Recognition of an XRE Family Regulator by a Helical Minibinder

The target was an XRE family transcriptional regulator from Erysipelotrichales, possibly a single domain of the full protein.

Target sequence: MNKIAKVNHPVVKNIVRVINDKGFKQNAIAENAGMTPQALCDVIGDRRILKINEIVRLAAALGVDISELFKTD

The starting binder had 94 residues: DKEAAKKAILEYFLELREEVGFDSLVDALFYAIFPSGDVSDEEIEELVSKFSDEELEEMVKELTEIIEEGNFKGFEDLKKKFERLLKKLKAQLQ

The two are predicted to dock like this:
Amino acid sequence: MNKIAKVNHPVVKNIVRVINDKGFKQNAIAENAGMTPQALCDVIGDRRILKINEIVRLAAALGVDISELFKTD
Amino acid sequence: DKEAAKKAILEYFLELREEVGFDSLVDALFYAIFPSGDVSDEEIEELVSKFSDEELEEMVKELTEIIEEGNFKGFEDLKKKFERLLKKLKAQLQ
Repeated sequence: MNKIAKVNHPVVKNIVRVINDKGFKQNAIAENAGMTPQALCDVIGDRRILKINEIVRLAAALGVDISELFKTD
Repeated sequence: DKEAAKKAILEYFLELREEVGFDSLVDALFYAIFPSGDVSDEEIEELVSKFSDEELEEMVKELTEIIEEGNFKGFEDLKKKFERLLKKLKAQLQ
């Protein structure tokens, strides 16, 4: 069981969903959030936890309320 | 039962820290309480009472920076949660 995946859930799942639903480019979203493309890739692959300040910045970059990122199903 | 809830949140926090190995206590604390839904003041107070003064000072500094430098336009609910946590950390130092 991946401990990082437990921590990143559901935020990372919702980030991926919003990127796909809105047709965003993942690397552009990373840069707009002040992250390297590799850092966001590692978060999405559950190799790295998503830090609090990154959640705040990603919500802004994605154009959603931060609460949208914490929704389950 | 309040005492059971305090034990449960503390055990979860300790397990989370051991399993994930957070670099920041603020991140560890956030992930222990925020995604868990409506965590009570008593549960938060139980967690923060376990930190040393040095740890509390580091967490206050980091969380203050997040609150002051973060862009929370449209995200007031999260800012209020961070401010609530900051208040609890400062109270524990006093």

The site on the target was largely helical. V7, V11, I49, I52, I55, V56, I66 and F70 supplied nonpolar surface, while K3, K6, K51 and R57 supplied positive charge. All structures and binding effects described here were calculated, and none was measured.

Each design added several substitutions to the working design, the best found up to that point, and was compared with it. Below, target residues are labeled as such; all others belong to the binder.

1. The first design combined E19S, Y31I and L78E. E19 had rested against target K3, Y31 had touched target V7 and hydrogen-bonded to the target's L50 backbone, and L78 had grazed target I66. The set was predicted to be harmful, and no reliable binding arrangement emerged. Losing the tyrosine's hydrogen bond or placing a charge beside nonpolar surface may have contributed.

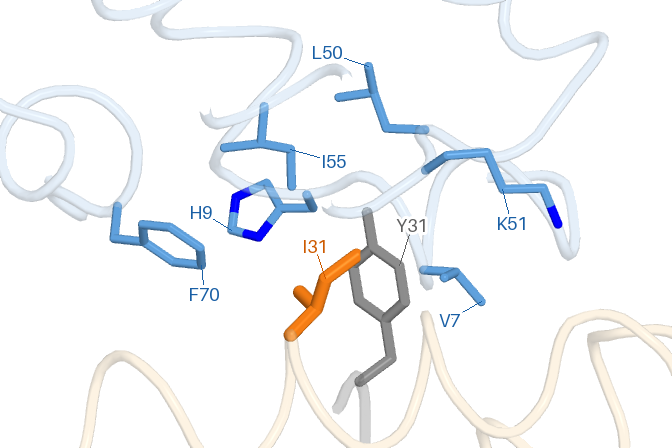
Y31I near target V7, L50 and F70, with the old side chain gray, the new one orange and target residues blue. The close-ups each come from a single predicted structure, whose polar contacts are dashed; the text follows the consensus of the predictions, so the two can differ.

2. V20M, D27W and F82K came next. V20 had brushed target K3, V7 and I49. D27 had lain against target K51 and I52, hydrogen-bonding to the latter's backbone, and F82 had also touched target I52. The calculation strongly disfavored the design and could not place it with confidence. Tryptophan cannot accept a hydrogen bond as aspartate does, and lysine probably made a poor neighbor for isoleucine.

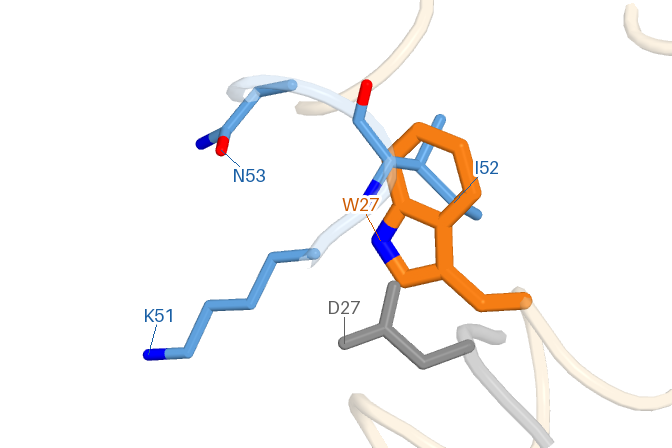
D27W, overlaid on the earlier design's pose, beside target K51, I52 and N53.

3. V20A shortened a residue at the edge of the interface, while F30M and F82L replaced rings that had both contacted target I52. The result was inferior by the score, with an uncertain binding mode. All the new residues were nonpolar, so reduced bulk or altered shape was a plausible cause.

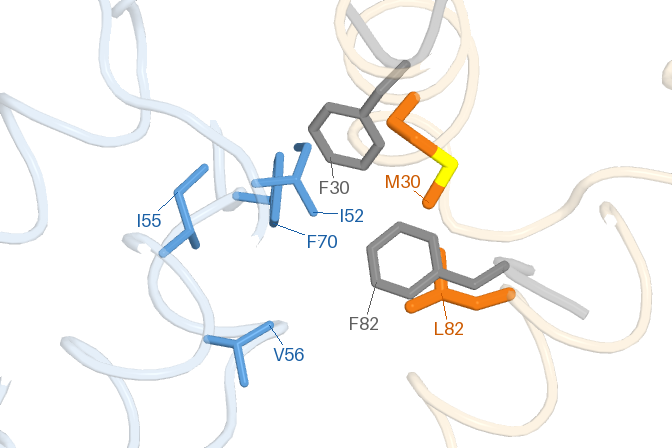
F30M and F82L near target I52, I55, V56 and F70.

4. F30R, Y31V and F34Y all fell in binder helix 2, where the original rings had met target I52, V7 and F70, respectively. Together they were predicted to destabilize the complex, and no dependable model resulted. Arginine and the added hydroxyl may have been too polar for this greasy patch, and valine too short.

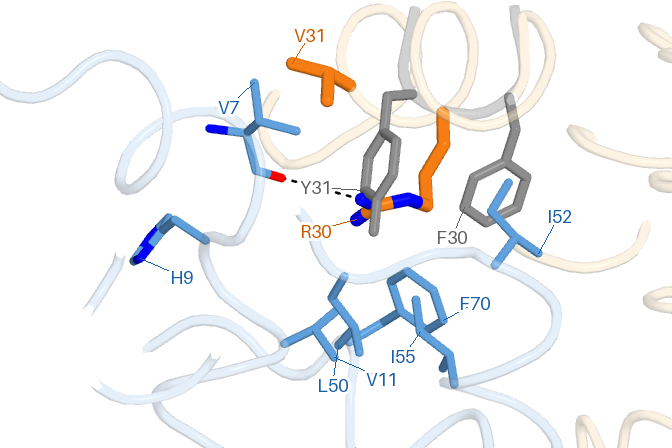
F30R and Y31V near target V7, I52, I55 and F70.

5. This design carried E18Y, E19Y, F30M and F75I. E18 had lacked a stable contact, while E19, F30 and F75 had touched target K3, I52 and I66, respectively. The calculation disfavored it and left its position unresolved. The recurrence of F30M cast suspicion on that substitution, although losing negative charge near a lysine could also have mattered.

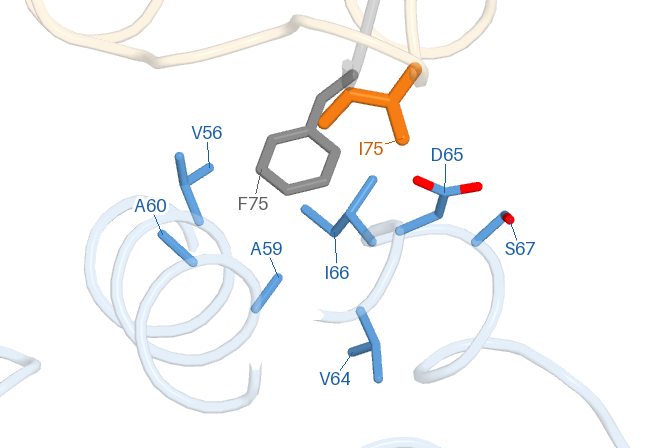
F75I near target V56, A59, A60 and I66.

6. L16N, E18Q and L78M altered peripheral positions. L16 had only skimmed target V7, as L78 had target I66, and E18 had no lasting partner. By the score, the design was inferior, and its placement was unreliable. Such faint contacts did not explain the result; the leucines may have supported the binder's own fold.

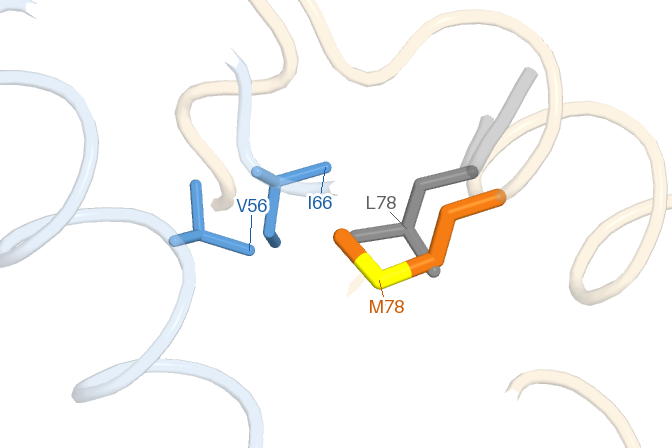
L78M, overlaid on the earlier design's pose, near target V56 and I66.

7. D23E, S24D, Y31L and G70D were introduced together. Of the old residues, only Y31 had engaged the target steadily, at its V7 and the backbone of its L50. The combination was predicted to be helpful and became the working design. L31 nestled among target V7, V11, I55 and F70. E23 made a backbone hydrogen bond with target K51, and D24 touched target I49 and formed a salt bridge to target K51, as D27 now did too. D70 found no steady partner, and F22 left target I49. Broader nonpolar contact and charge pairing probably outweighed the lost tyrosine hydrogen bond.

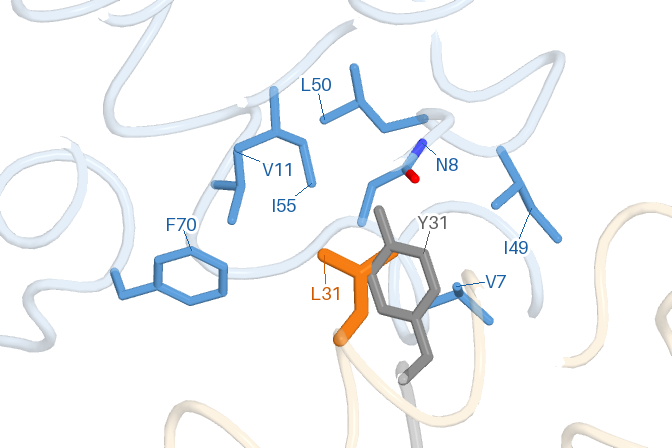
Y31L among target V7, V11, I55 and F70.

8. The next substitutions were D27I, F75W and F82V. D27 had held its salt bridge to target K51 and its hydrogen bond to the target's I52 backbone. F75 had covered target V56, A59 and D65, and F82 had met target I52. The set was predicted to be very harmful, yielding no credible complex. Isoleucine could make neither of the aspartate's polar interactions, and the other replacements may have fitted poorly.

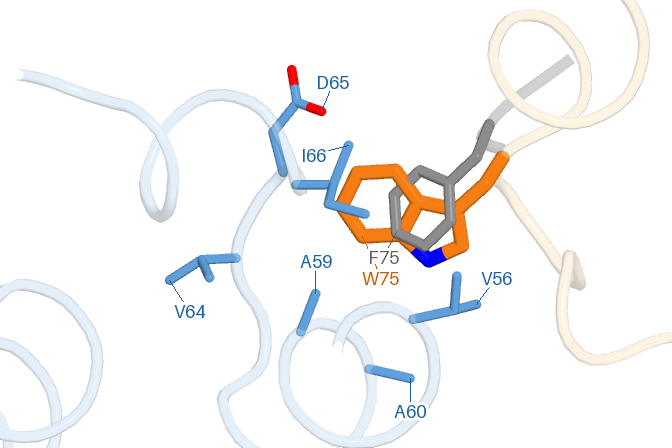
F75W near target V56, A59, D65 and I66.

9. I66W enlarged a residue that had touched target I52 and N53, and F75L removed the ring from target V56, A59 and D65. This pair was far inferior by the score and could not be positioned reliably. Tryptophan may have crowded the interface, or leucine may have covered less of it.

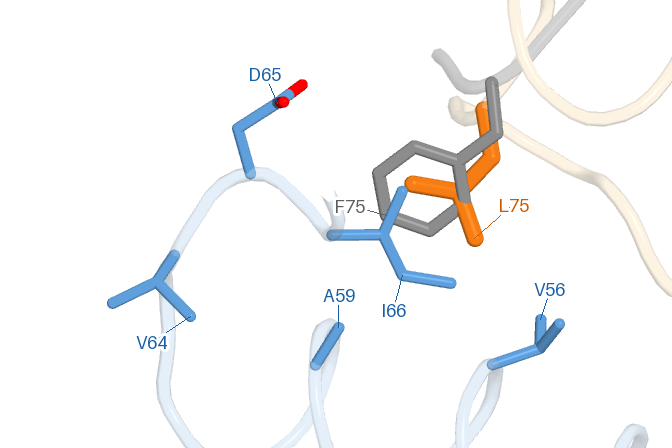
F75L near target V56, A59 and D65.

10. L16I, V20I and F34M exchanged nonpolar residues that had contacted target V7, I49 and F70, respectively. The calculation favored the design, and all were carried forward. I16 now touched target K3, while I20 and M34 kept their predecessors' partners. P35 reached target P10, although L31 lost target F70 and F75 lost target A59. With gains and losses mixed, the contacts offered no clear explanation.

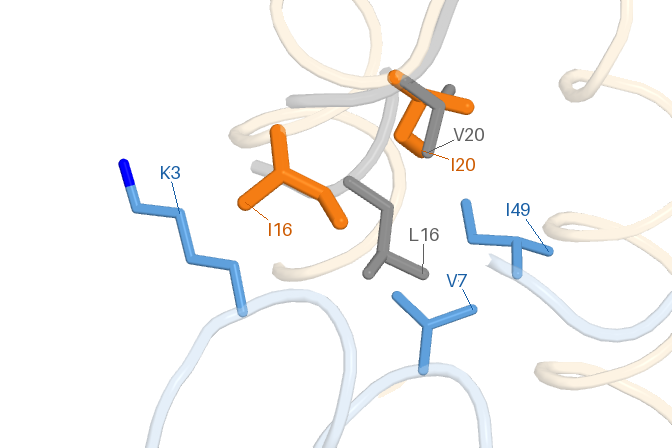
L16I and V20I beside target K3, V7 and I49.

11. E19A, E23D, V26F and F30H followed. E19 had formed a salt bridge with target K3, and E23 a backbone hydrogen bond with target K51. V26 had grazed target I52, while F30 had spanned target I52, I55 and F70. The changes were predicted to destabilize the complex severely, and no trustworthy arrangement was found. Removing a charge pair and putting polar histidine on nonpolar surface were both likely costs.

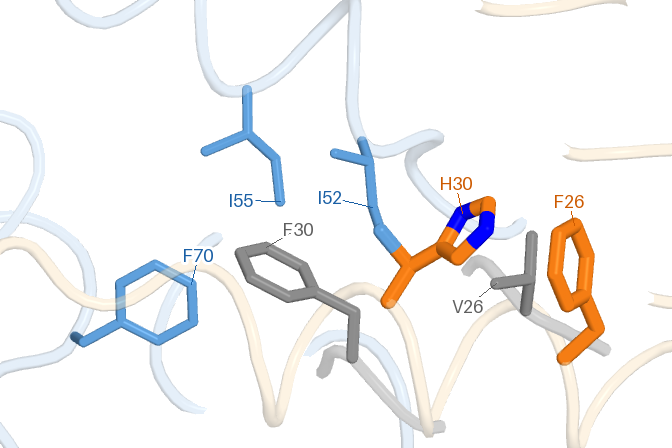
F30H and V26F near target I52, I55 and F70.

12. This design contained I20V, D27F and L31F. I20 had touched target I49, D27 had bonded to target K51 and I52, and L31 had contacted target V7, V11 and I55. It was heavily disfavored by the calculation, which settled on no binding mode. Once more, a large predicted loss accompanied replacement of D27, suggesting that its carboxylate mattered.

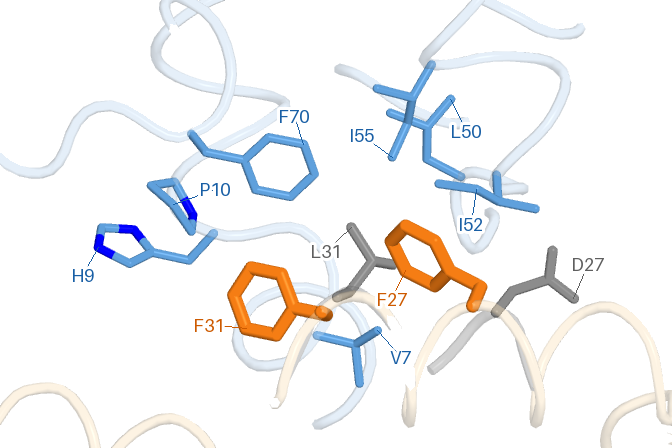
D27F and L31F near target V7, L50, I52 and I55.

13. M34I changed a residue lying against target F70, and N71V one that had brushed target N53, V56 and R57. The pair was predicted to be markedly harmful. I34 still met target F70, V71 touched target V56, and Y12 reached target K3. However, D24 left target I49, and E69 lost a hydrogen bond to target N53. These shifts explained little of so large an effect, though branched isoleucine may have fitted less well than flexible methionine.

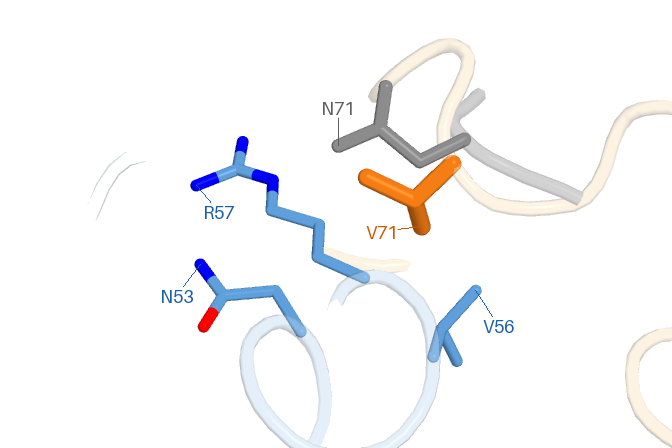
N71V beside target N53, V56 and R57.

14. L31I and M34I were combined with L78K. L31 had touched target V7, V11 and I55, M34 had met target F70, and L78 had skimmed target V56 and I66. The score marked this design as much inferior, and its orientation remained uncertain. Isoleucine branches next to the backbone, which may have suited helix 2 poorly, and lysine brought charge to a nonpolar region.

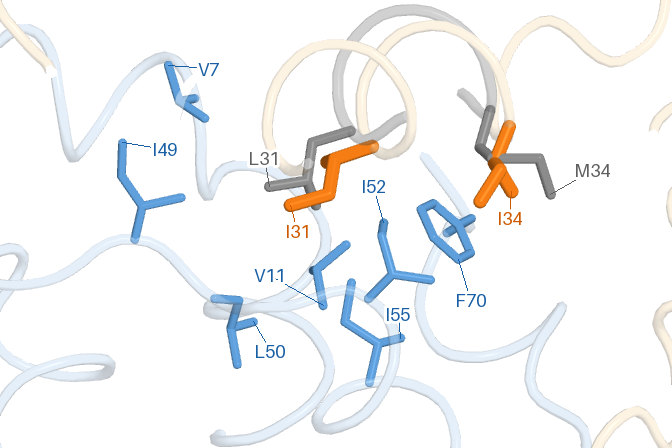
L31I and M34I near target V7, V11, I55 and F70.

15. Y12L and P35R replaced residues that had rested on target K6 and on target P10 and F70, respectively. The pair was predicted to stabilize the complex and entered the working design. L12 stayed against target K6, while R35 hydrogen-bonded to that residue's backbone and lay along target H9 and P10. E62 gained a salt bridge to target K51, and L31 traded target V11 for target F70. Arginine's reach and hydrogen-bond donors, which proline lacks, offered a plausible explanation.

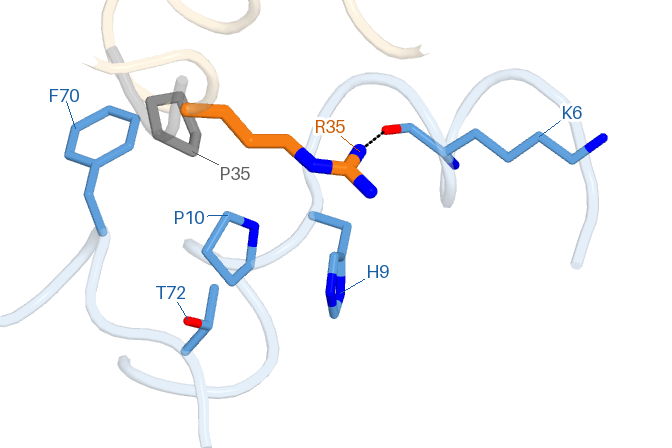
P35R near target K6, H9 and P10.

16. E23D shortened the residue hydrogen-bonded to target K51, and M34D put an acid where methionine had met target F70. The calculation disfavored them by a wide margin. Both contacts persisted, and L12 and I16 gained others, but F30 and L31 lost target I55 and E19 no longer rested on target K3. A carboxylate against an aromatic ring probably unsettled the nonpolar center.

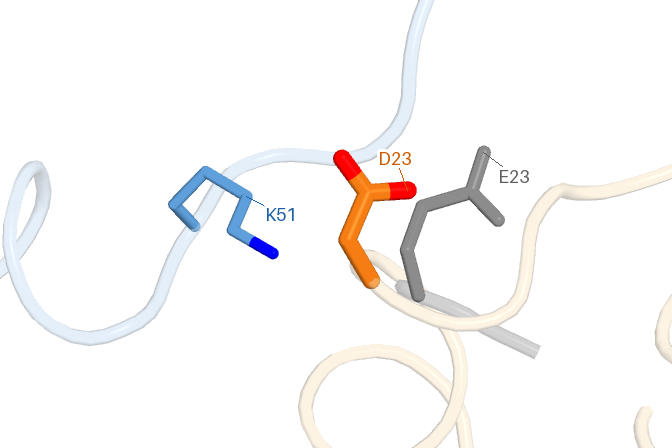
E23D beside target K51.

17. I16V, E23D and L31K were tested together. I16 had touched target K3 and V7, E23 had bonded to target K51, and L31 had sat among target V7, I55 and F70. Strong destabilization of the complex was predicted, with no convincing placement. Burying lysine there was probably costly, although E23D had also appeared in designs 11 and 16.

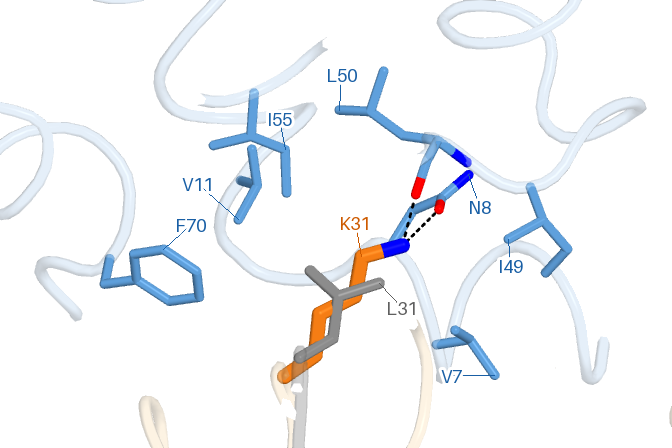
L31K near target V7, V11, I55 and F70.

18. E23Y, L31W and N71I affected the hydrogen bond to target K51, the contact with target V7, I55 and F70, and a glancing contact with target V56 and R57, respectively. The design proved far inferior by the score. W31 additionally reached target N8 and V11, and I71 lay on target N53, V56 and R57. Yet Y23 had no stable partner, and binder helix 1 lost contacts with target K3 and K6, including the E19 salt bridge. The larger side chains may have gained local contact by displacing the rest of the interface.

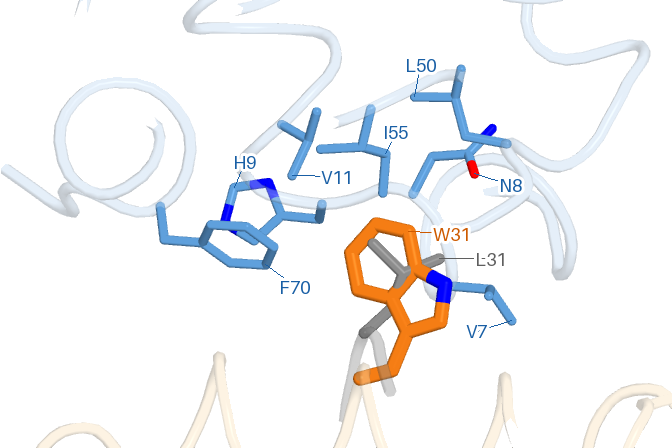
L31W among target V7, N8, V11, I55 and F70.

19. D1S and K73N changed loop residues without steady target contacts, and F82L changed a neighbor of target I52. The set was predicted to be helpful and was retained. S1 and N73 remained unengaged, L82 kept the contact with target I52, and D70 replaced E69 in a salt bridge to target R57. The contacts did not reveal which substitution helped. F82L had also been part of the disfavored design 3, so its value may have depended on its companions.

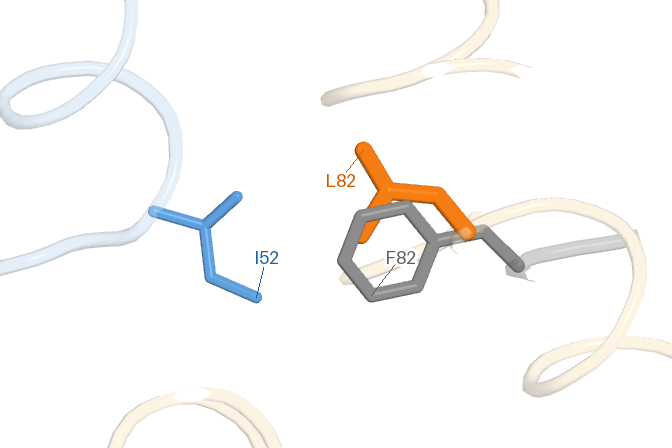
F82L beside target I52.

Design 19 was the best overall, far superior to the starting binder by the score and with a confidently modeled interface. It carried D1S, Y12L, L16I, V20I, D23E, S24D, Y31L, F34M, P35R, G70D, K73N and F82L.

Final sequence: SKEAAKKAILELFLEIREEIGFEDLVDALFLAIMRSGDVSDEEIEELVSKFSDEELEEMVKELTEIIEEDNFNGFEDLKKKLERLLKKLKAQLQ

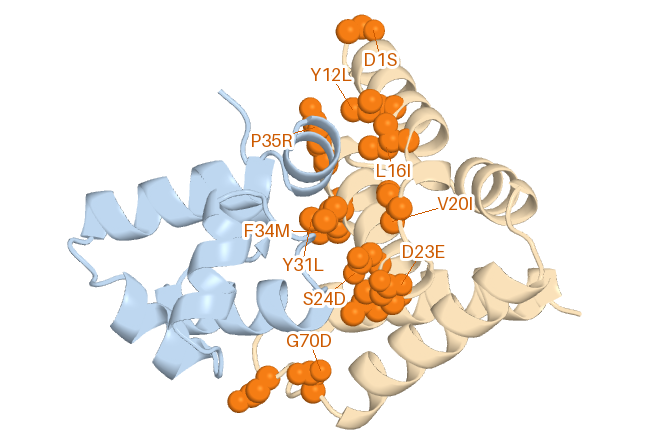
The final complex, with the target pale blue, the binder pale orange and side chains differing from the start as orange spheres.

Because substitutions always came in groups, preferences at single positions remained inferences. The predictions favored a nonpolar center built on binder helix 2, with F30 against target I52 and I55, L31 against target V7, I55 and F70, and M34 against target F70. Around it, I16 covered target V7, I20 met target I49, I66 and L82 flanked target I52, and F75 and L78 lay against target I66, with the F75 ring extending over target V56, A59 and A60.

At the rim, the predictions favored acids facing the target's basic residues: E23, D24, D27 and E62 around target K51, E19 near target K3, and D70 at target R57. D27 and R35 added hydrogen bonds to the target's backbone. They disfavored designs that replaced D27, F30 or F75, shortened E23, or put charge at positions 30, 31, 34, 78 or 82. At position 31, they favored leucine over both larger rings and side chains branched next to the backbone.